# Side-chain replacements in a minibinder against a Thalassospira protein

The target is the Activator of Hsp90 ATPase homologue 1/2-like C-terminal domain-containing protein from Thalassospira.

Target sequence: MTPLKNPDLAPIRFELTLAVDPEDAFEAFTSGFGDWWPIETHSISKKDCKTVEFNPGVGGEIIERAKGKDDIPWGRVRSWQPGEHLSFTWHPGWNAGDFTLVEVSFDLNDFGRCVIRLEHKAWENVGDIAPALREGYLKGWEFAFGECFGNYLRQKR

Starting binder sequence: QEKDDSSEIKKKLRKKINKFYFQIIVFLQKYKDKLSKKERKILAEIVLLLFKIAEKILKEKIR

Predicted complex (target, then binder):
């Protein structure tokens, strides 16, 4: 028997289908992260933010580099399967022990296009603010993943 | 022609709204461990209402 989950804590899910190879989409998502992430508007350090780095491999940090301030960890890689799947914790600017989880998968469909799926889950870990935080990230991923990452990939083709 | 202009205006407004959403997210994250359970629930309800209002404004401005 699987217990019912609160719908307000359900995973966020987004999908892109683009004419790219899964390996290239994976590289764009990871090593290209600082190039497509909208750091001017979506960072903790705001005007002081220089870049965000996505360090490869299990245990790699996703970290904001800021001028004149301590670096700010956003998350840490949990799984790393180039061209197929990655996952990382997500807690930009908050206690890493209360993390959420992002999973990204890359698959070829029958037409040779890459299907890129993003899930953001484990909202139960952030307590009472989870529904509001989830709703904000629903909008945030629509912009950052759907628009910014999608456009970055279209330009790489 | 008007369809192209509307799409660009909508994209710019959406970018500004998403900046606003992200700053609310940062605020929630900064204060979640500094508030009582009751205060966190009230804040979350206020934030969800703000998101609804912002989405209505976006729809009205684009229409």

All structures and binding effects described here are computed predictions, and none has been measured.

## Phe51Asn

The Phe51Asn variant is predicted to bind the target less tightly than the reference, the best design so far, which at this point is the starting binder. Phe51, in the binder's second helix, lies against target Glu135 and Gly136. Glycine has no side chain, so the ring probably covers an exposed patch of helix that a small polar amide cannot. No reliable binding arrangement emerges with asparagine, leaving this explanation tentative. Phe51 is retained.

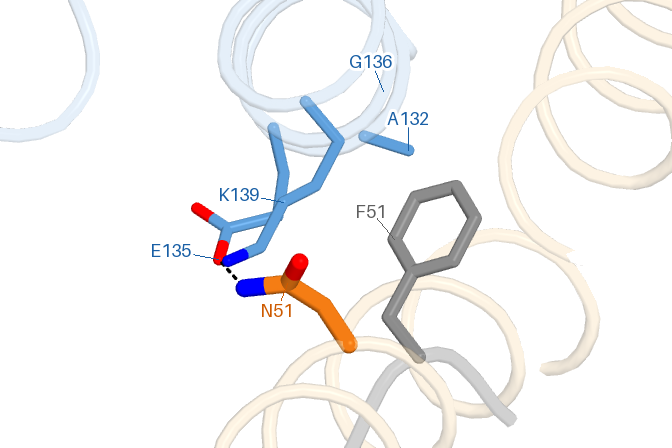
Phe51Asn is shown with the old side chain in gray, the new one in orange, and target Ala132, Glu135, Gly136 and Lys139 in blue. These views use one predicted model apiece and draw its polar contacts as dashes; some don't hold up in repeat predictions, and the text doesn't count them.

## Lys41Asn

Predicted binding strength for the Lys41Asn variant is about level with the reference. Lys41 in the second helix rests against target Asp128, which the shorter asparagine only grazes. The contact appears dispensable, perhaps because binder Arg40 already supplies a salt bridge to that aspartate. The replacement is not adopted.

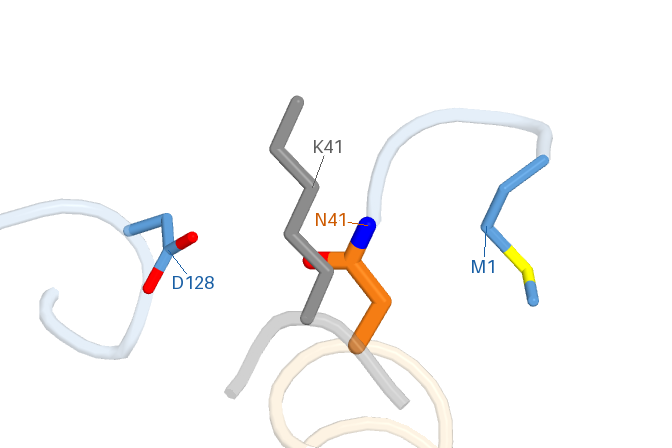
Lys41Asn is shown with target Met1 and Asp128.

## Leu48Thr

For the Leu48Thr variant, the computed verdict is impaired binding. Leu48 in the second helix spans target Pro131, Ala132 and Glu135, whereas threonine keeps only a glancing contact with Ala132. Binder Ile25 also loses target Leu133. New contacts elsewhere, including a hydrogen bond from binder Asp33 to the backbone of target Asn95, apparently do not compensate for the lost nonpolar packing. Leu48 stays.

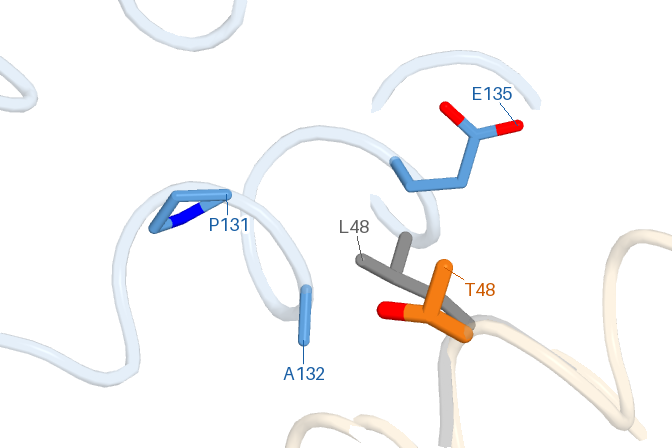
Leu48Thr is shown with target Pro131, Ala132 and Glu135.

## Lys32Leu

The complex with the Lys32Leu variant is expected to be weaker than that with the reference. Lys32 in the binder's first helix both contacts target Ile129 and forms a salt bridge with target Asp98. Leucine keeps Ile129 and adds target Trp94, but cannot pair with the aspartate. The distant salt bridge between binder Arg14 and target Glu147 also disappears. The lost charge pairs may outweigh the added hydrophobic contact, and lysine is kept.

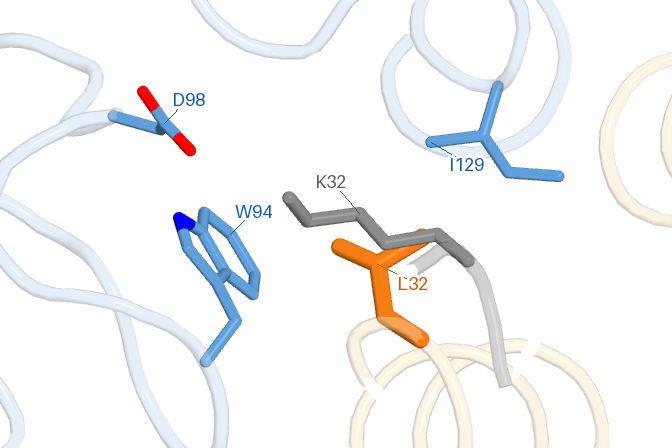
Lys32Leu is shown with target Trp94, Asp98 and Ile129.

## Phe22His

Modelled binding strength for the Phe22His variant falls below that of the reference. Phe22 in the first helix sits against His42 and Ser43 in a target loop. Histidine preserves this packing, reaches target Thr41 and hydrogen-bonds to the Ser43 backbone. However, binder Arg14 loses target Glu147, and binder Gln23 loses its hydrogen bond to target Lys46. A more polar ring also costs more to remove from water, which the new bond may not repay. Phe22 remains.

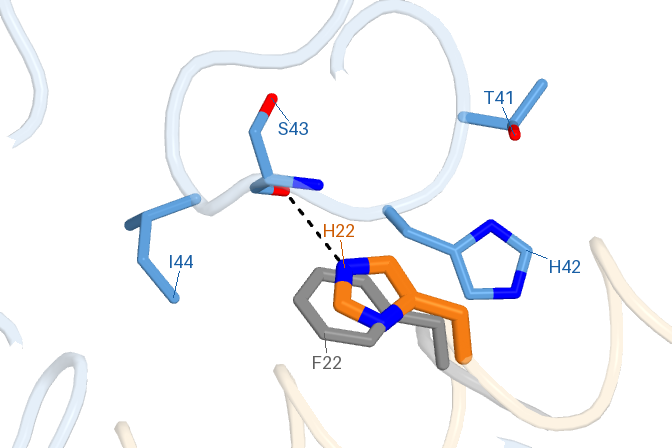
Phe22His is shown with target Thr41, His42, Ser43 and Ile44.

## Ala44Val

The Ala44Val variant is assessed as an improved binder in the prediction. Ala44 in the second helix only brushes target Asp128, Ile129 and Ala132, while valine packs against Ile129 and Ala132. Its additional methyl groups probably fill spare room beside these nonpolar residues. The gain comes even though binder Leu28 loses target Leu133 and binder Gln29 loses a hydrogen bond to target Tyr137. This variant becomes the reference.

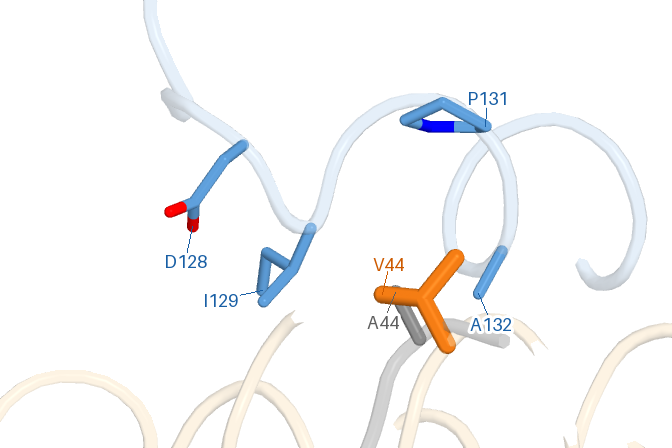
Ala44Val is shown with target Asp128, Ile129, Pro131 and Ala132.

## Lys19Glu

The Lys19Glu variant is predicted to bind about as tightly as the reference, which now carries Val44. Either side chain at this first-helix position rests on target Thr41, suggesting that the contact does not depend on charge. Nearby, binder Lys15 leaves Thr41, and binder Gln23 trades its hydrogen bond with target Lys46 for bonds to the backbone of target Thr41 and Ser43. The replacement is not carried forward.

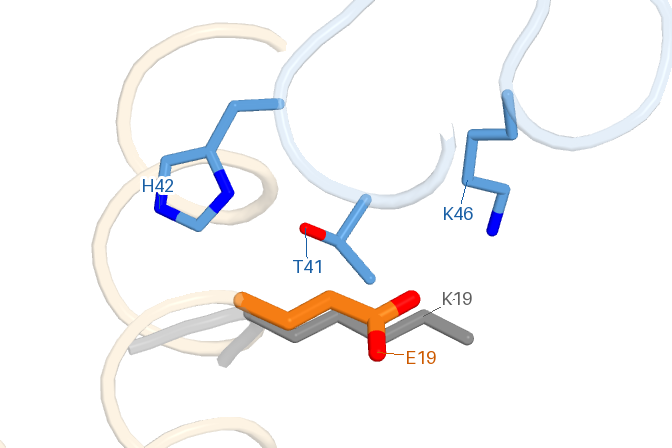
Lys19Glu is shown with target Thr41, His42 and Lys46.

## Tyr21Arg

Computed binding strength for the Tyr21Arg variant roughly matches the reference. Tyr21 in the first helix lies along target Lys139, and arginine does the same despite sharing the lysine's positive charge. A salt bridge appears between binder Glu55 and Lys139, which may offset any repulsion. An aromatic ring therefore seems unnecessary for this contact, but the reference keeps Tyr21.

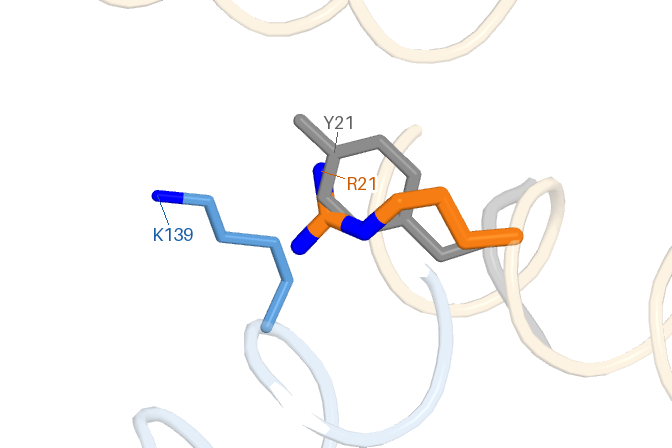
Tyr21Arg is shown with target Lys139.

## Lys19Arg

The predicted verdict on the Lys19Arg variant is an equivalent binder. Arginine maintains the contact with target Thr41, while binder Gln23 again loses its bond to target Lys46. Lysine, glutamate and arginine thus perform alike at position 19, consistent with a contact made by the nonpolar stem that they share. The reference is unchanged.

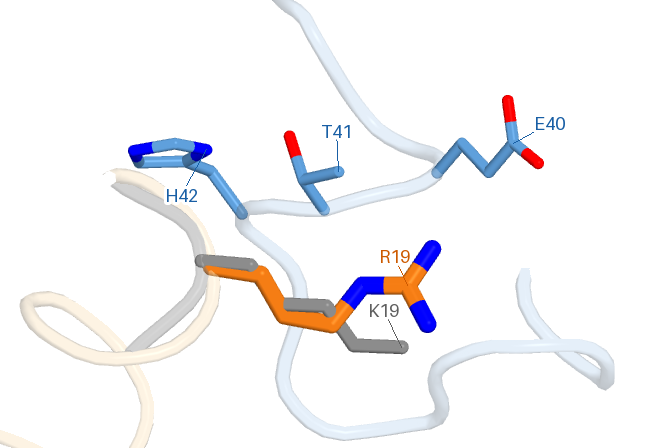
Lys19Arg is shown with target Glu40, Thr41 and His42.

## Val44Ile

The Val44Ile variant is expected to form a weaker complex than the reference. Isoleucine retains valine's contacts with target Ile129 and Ala132 and extends to target Asp128. Its extra carbon may crowd the site or shield the aspartate's charge from water. Taken with the alanine result, this suggests a narrow size preference at binder position 44, and valine is retained.

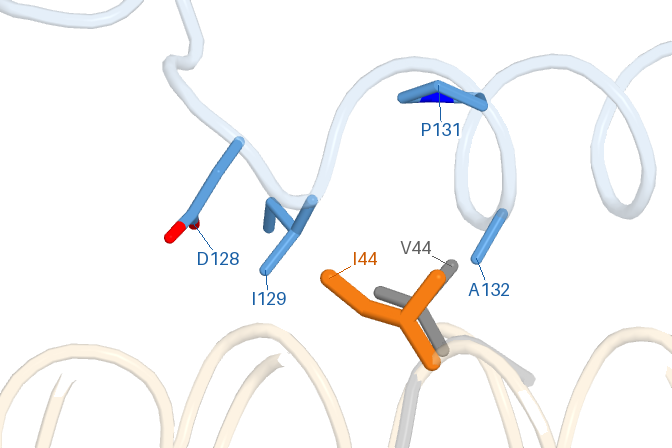
Val44Ile is shown with target Asp128, Ile129, Pro131 and Ala132.

## Ile57Glu

Predicted affinity for the Ile57Glu variant is similar to that of the reference. Neither side chain at this position, late in the second helix, makes a lasting contact with the target, which probably explains the tolerance for a new charge. The bond between binder Gln23 and target Lys46 is lost once more without evident cost. Ile57 stays.

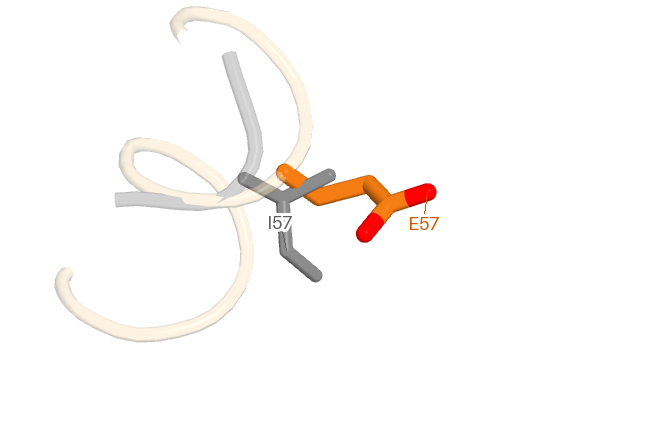
Ile57Glu is shown, with no target residue near enough to be drawn.

## Gln29Leu

The calculation classes the Gln29Leu variant as an improved binder. In the reference, Gln29 in the first helix lies against target Trp94 and Leu133 but no longer makes the hydrogen bonds seen in the starting design. Leucine keeps this packing and adds target Gly93. Exchanging a poorly satisfied amide for a hydrocarbon probably suits these largely nonpolar neighbours.

Elsewhere, binder Glu55 forms a salt bridge with target Lys139 while approaching the like-charged Glu135. Binder Asn18, Gln23 and Val26 lose their respective contacts with target His42, Lys46 and Ile44. The new reference carries Gln29Leu+Ala44Val.

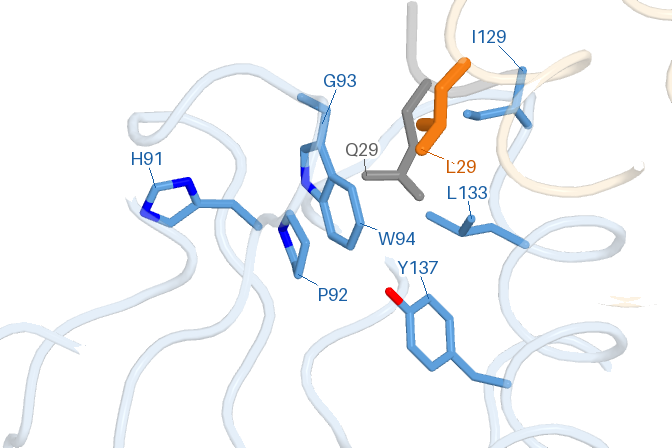
Gln29Leu is shown with target residues including Pro92, Gly93, Trp94, Leu133 and Tyr137.

## Asn18Leu

The Asn18Leu variant is modelled as binding less tightly than the reference. Asn18 in the first helix contacts target Phe143, and leucine keeps that contact while adding target Lys139. Nothing is visibly lost, so the contacts do not explain the decline. Asn18 is kept.

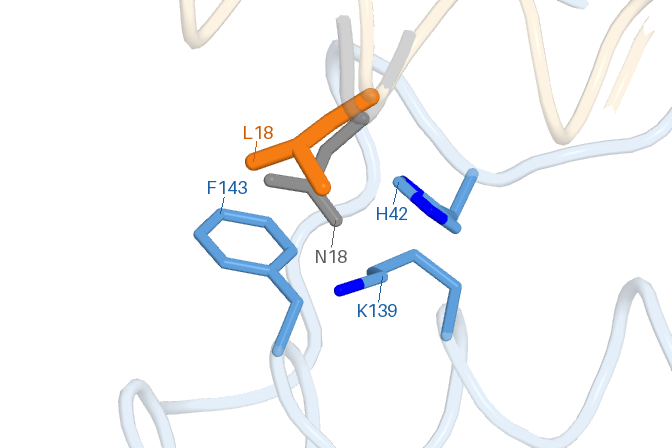
Asn18Leu is shown with target His42, Lys139 and Phe143.

## Leu29Lys

Computed binding strength for the Leu29Lys variant is far below that of the reference. Leucine packs against target Gly93, Trp94 and Leu133. Lysine gives up Gly93, keeps the others, and hydrogen-bonds to target Tyr137 and the backbone of target Pro92. Binder Lys32 gains a salt bridge with target Asp98, while binder Glu55 loses its own with target Lys139.

The likely cost is burying a charge with only neutral partners. This fits the predicted order at position 29, where leucine outperforms both the polar glutamine and the charged lysine. Leu29 is retained.

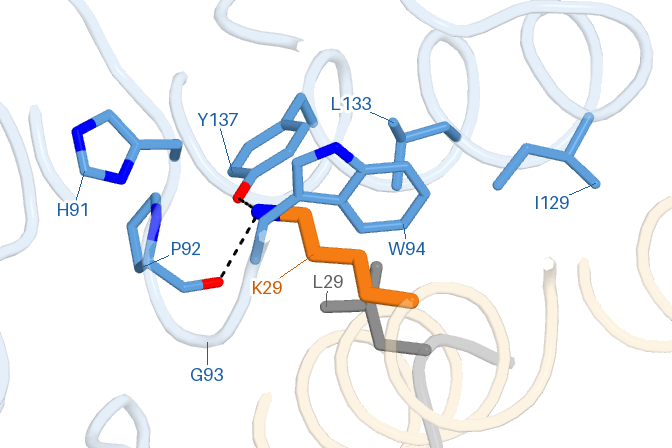
Leu29Lys is shown with target residues including Pro92, Gly93, Trp94, Leu133 and Tyr137.

## Glu55Leu

The prediction marks the Glu55Leu variant as a severely impaired binder. Glu55 in the second helix forms a salt bridge with target Lys139, despite lying near the negatively charged Glu135. Leucine makes no persistent target contact, and the binder shifts on the target. Binder Tyr21 moves from Lys139 to target Ala132 and Gly136, while binder Asn18 and Lys19 lose target Phe143 and Thr41, respectively. The glutamate therefore appears to help hold the binder in position, and it stays.

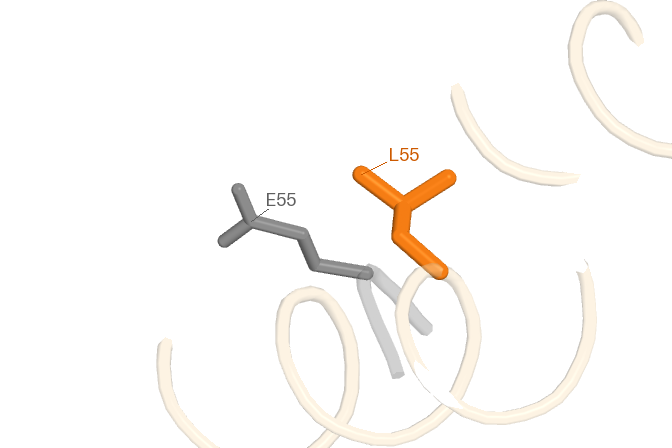
Glu55Leu is shown with the old binder overlaid on the new pose and no target residue close enough to be drawn.

## Gln23Asp

The complex with the Gln23Asp variant is predicted to be about as tight as that with the reference. Gln23 in the first helix has no stable target contact at this stage, whereas aspartate forms a salt bridge with target Lys46. Surrounding water may weaken this pairing, in keeping with the earlier variants that lose the Lys46 hydrogen bond at no apparent cost. The replacement is not adopted.

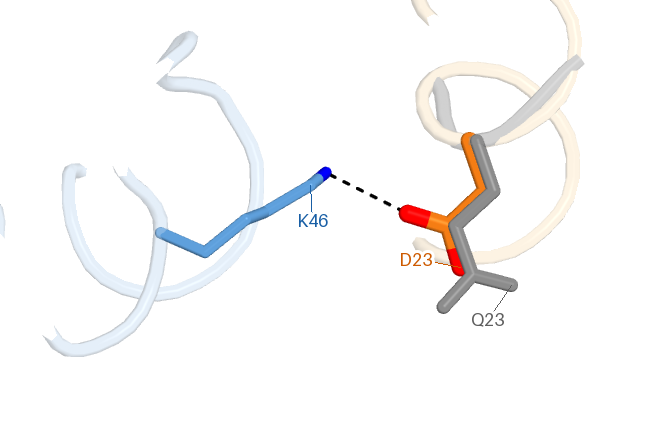
Gln23Asp is shown with target Lys46.

## Lys15Leu

Expected binding strength for the Lys15Leu variant is on a par with the reference. Lys15 in the first helix forms a salt bridge with target Glu40, while leucine instead packs against target Phe143. The ionic and hydrophobic contacts may be of similar value, or both may contribute little. Lys15 remains.

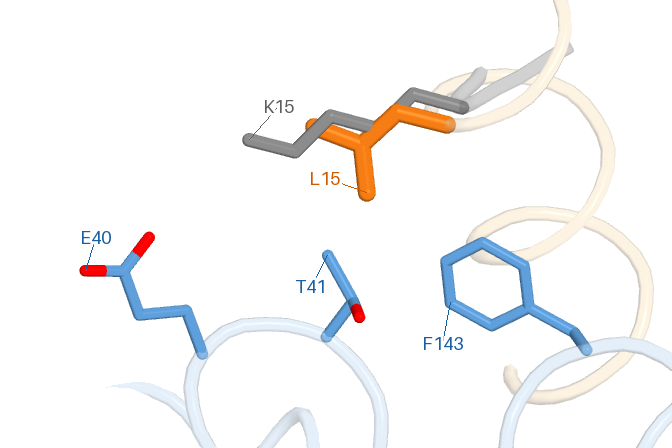
Lys15Leu is shown with target Glu40, Thr41 and Phe143.

## Final design

The best design overall is Gln29Leu+Ala44Val. It is predicted to bind far better than the starting design, and its interface is modelled with confidence.

Final binder sequence: QEKDDSSEIKKKLRKKINKFYFQIIVFLLKYKDKLSKKERKILVEIVLLLFKIAEKILKEKIR

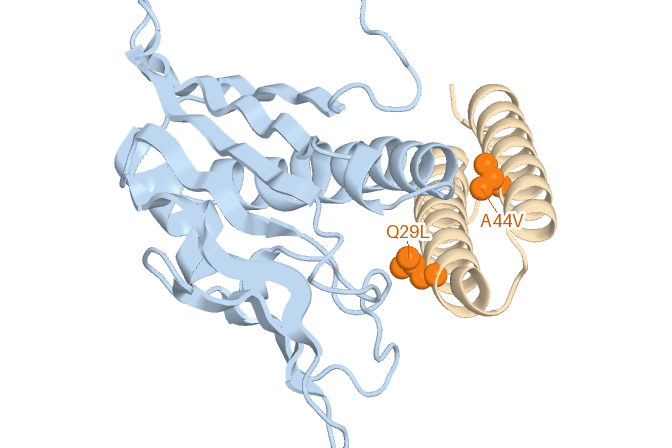
The whole final complex is shown with the target in pale blue, the binder in pale orange, and the Gln29Leu+Ala44Val side chains as orange spheres.

## What the target favors in a binder

The predictions favor closely fitted nonpolar side chains along the target surface from Ile129 to Tyr137 and on the loop bearing Trp94. Binder position 29 suits leucine, against target Gly93, Trp94 and Leu133. Position 44 suits valine, against target Ile129 and Ala132, with alanine apparently too small and isoleucine too large. Binder Leu48 and Phe51 cover the target helix around Ala132, Glu135 and Gly136, and Phe22 covers target His42 and Ser43. Binder Ile25, Leu28 and Val47 add to the packing, and Arg40 pairs with target Asp128, although none of these is tested by replacement.

Some polar binder residues are also favored, above all the acidic Glu55 opposite target Lys139. Lys32 and Asn18 are each preferred to leucine. Binder positions 15, 19, 21, 23, 41 and 57 tolerate the replacements tried, with no predicted gain.

The predictions argue most strongly against placing lysine in the nonpolar site at position 29 and against removing the acid at position 55. They also disfavor smaller or more polar side chains at positions 22, 48 and 51. An added hydrogen bond, salt bridge or hydrophobic contact does not in itself improve predicted binding, and the size and polarity of the side chain appear to need to match its site.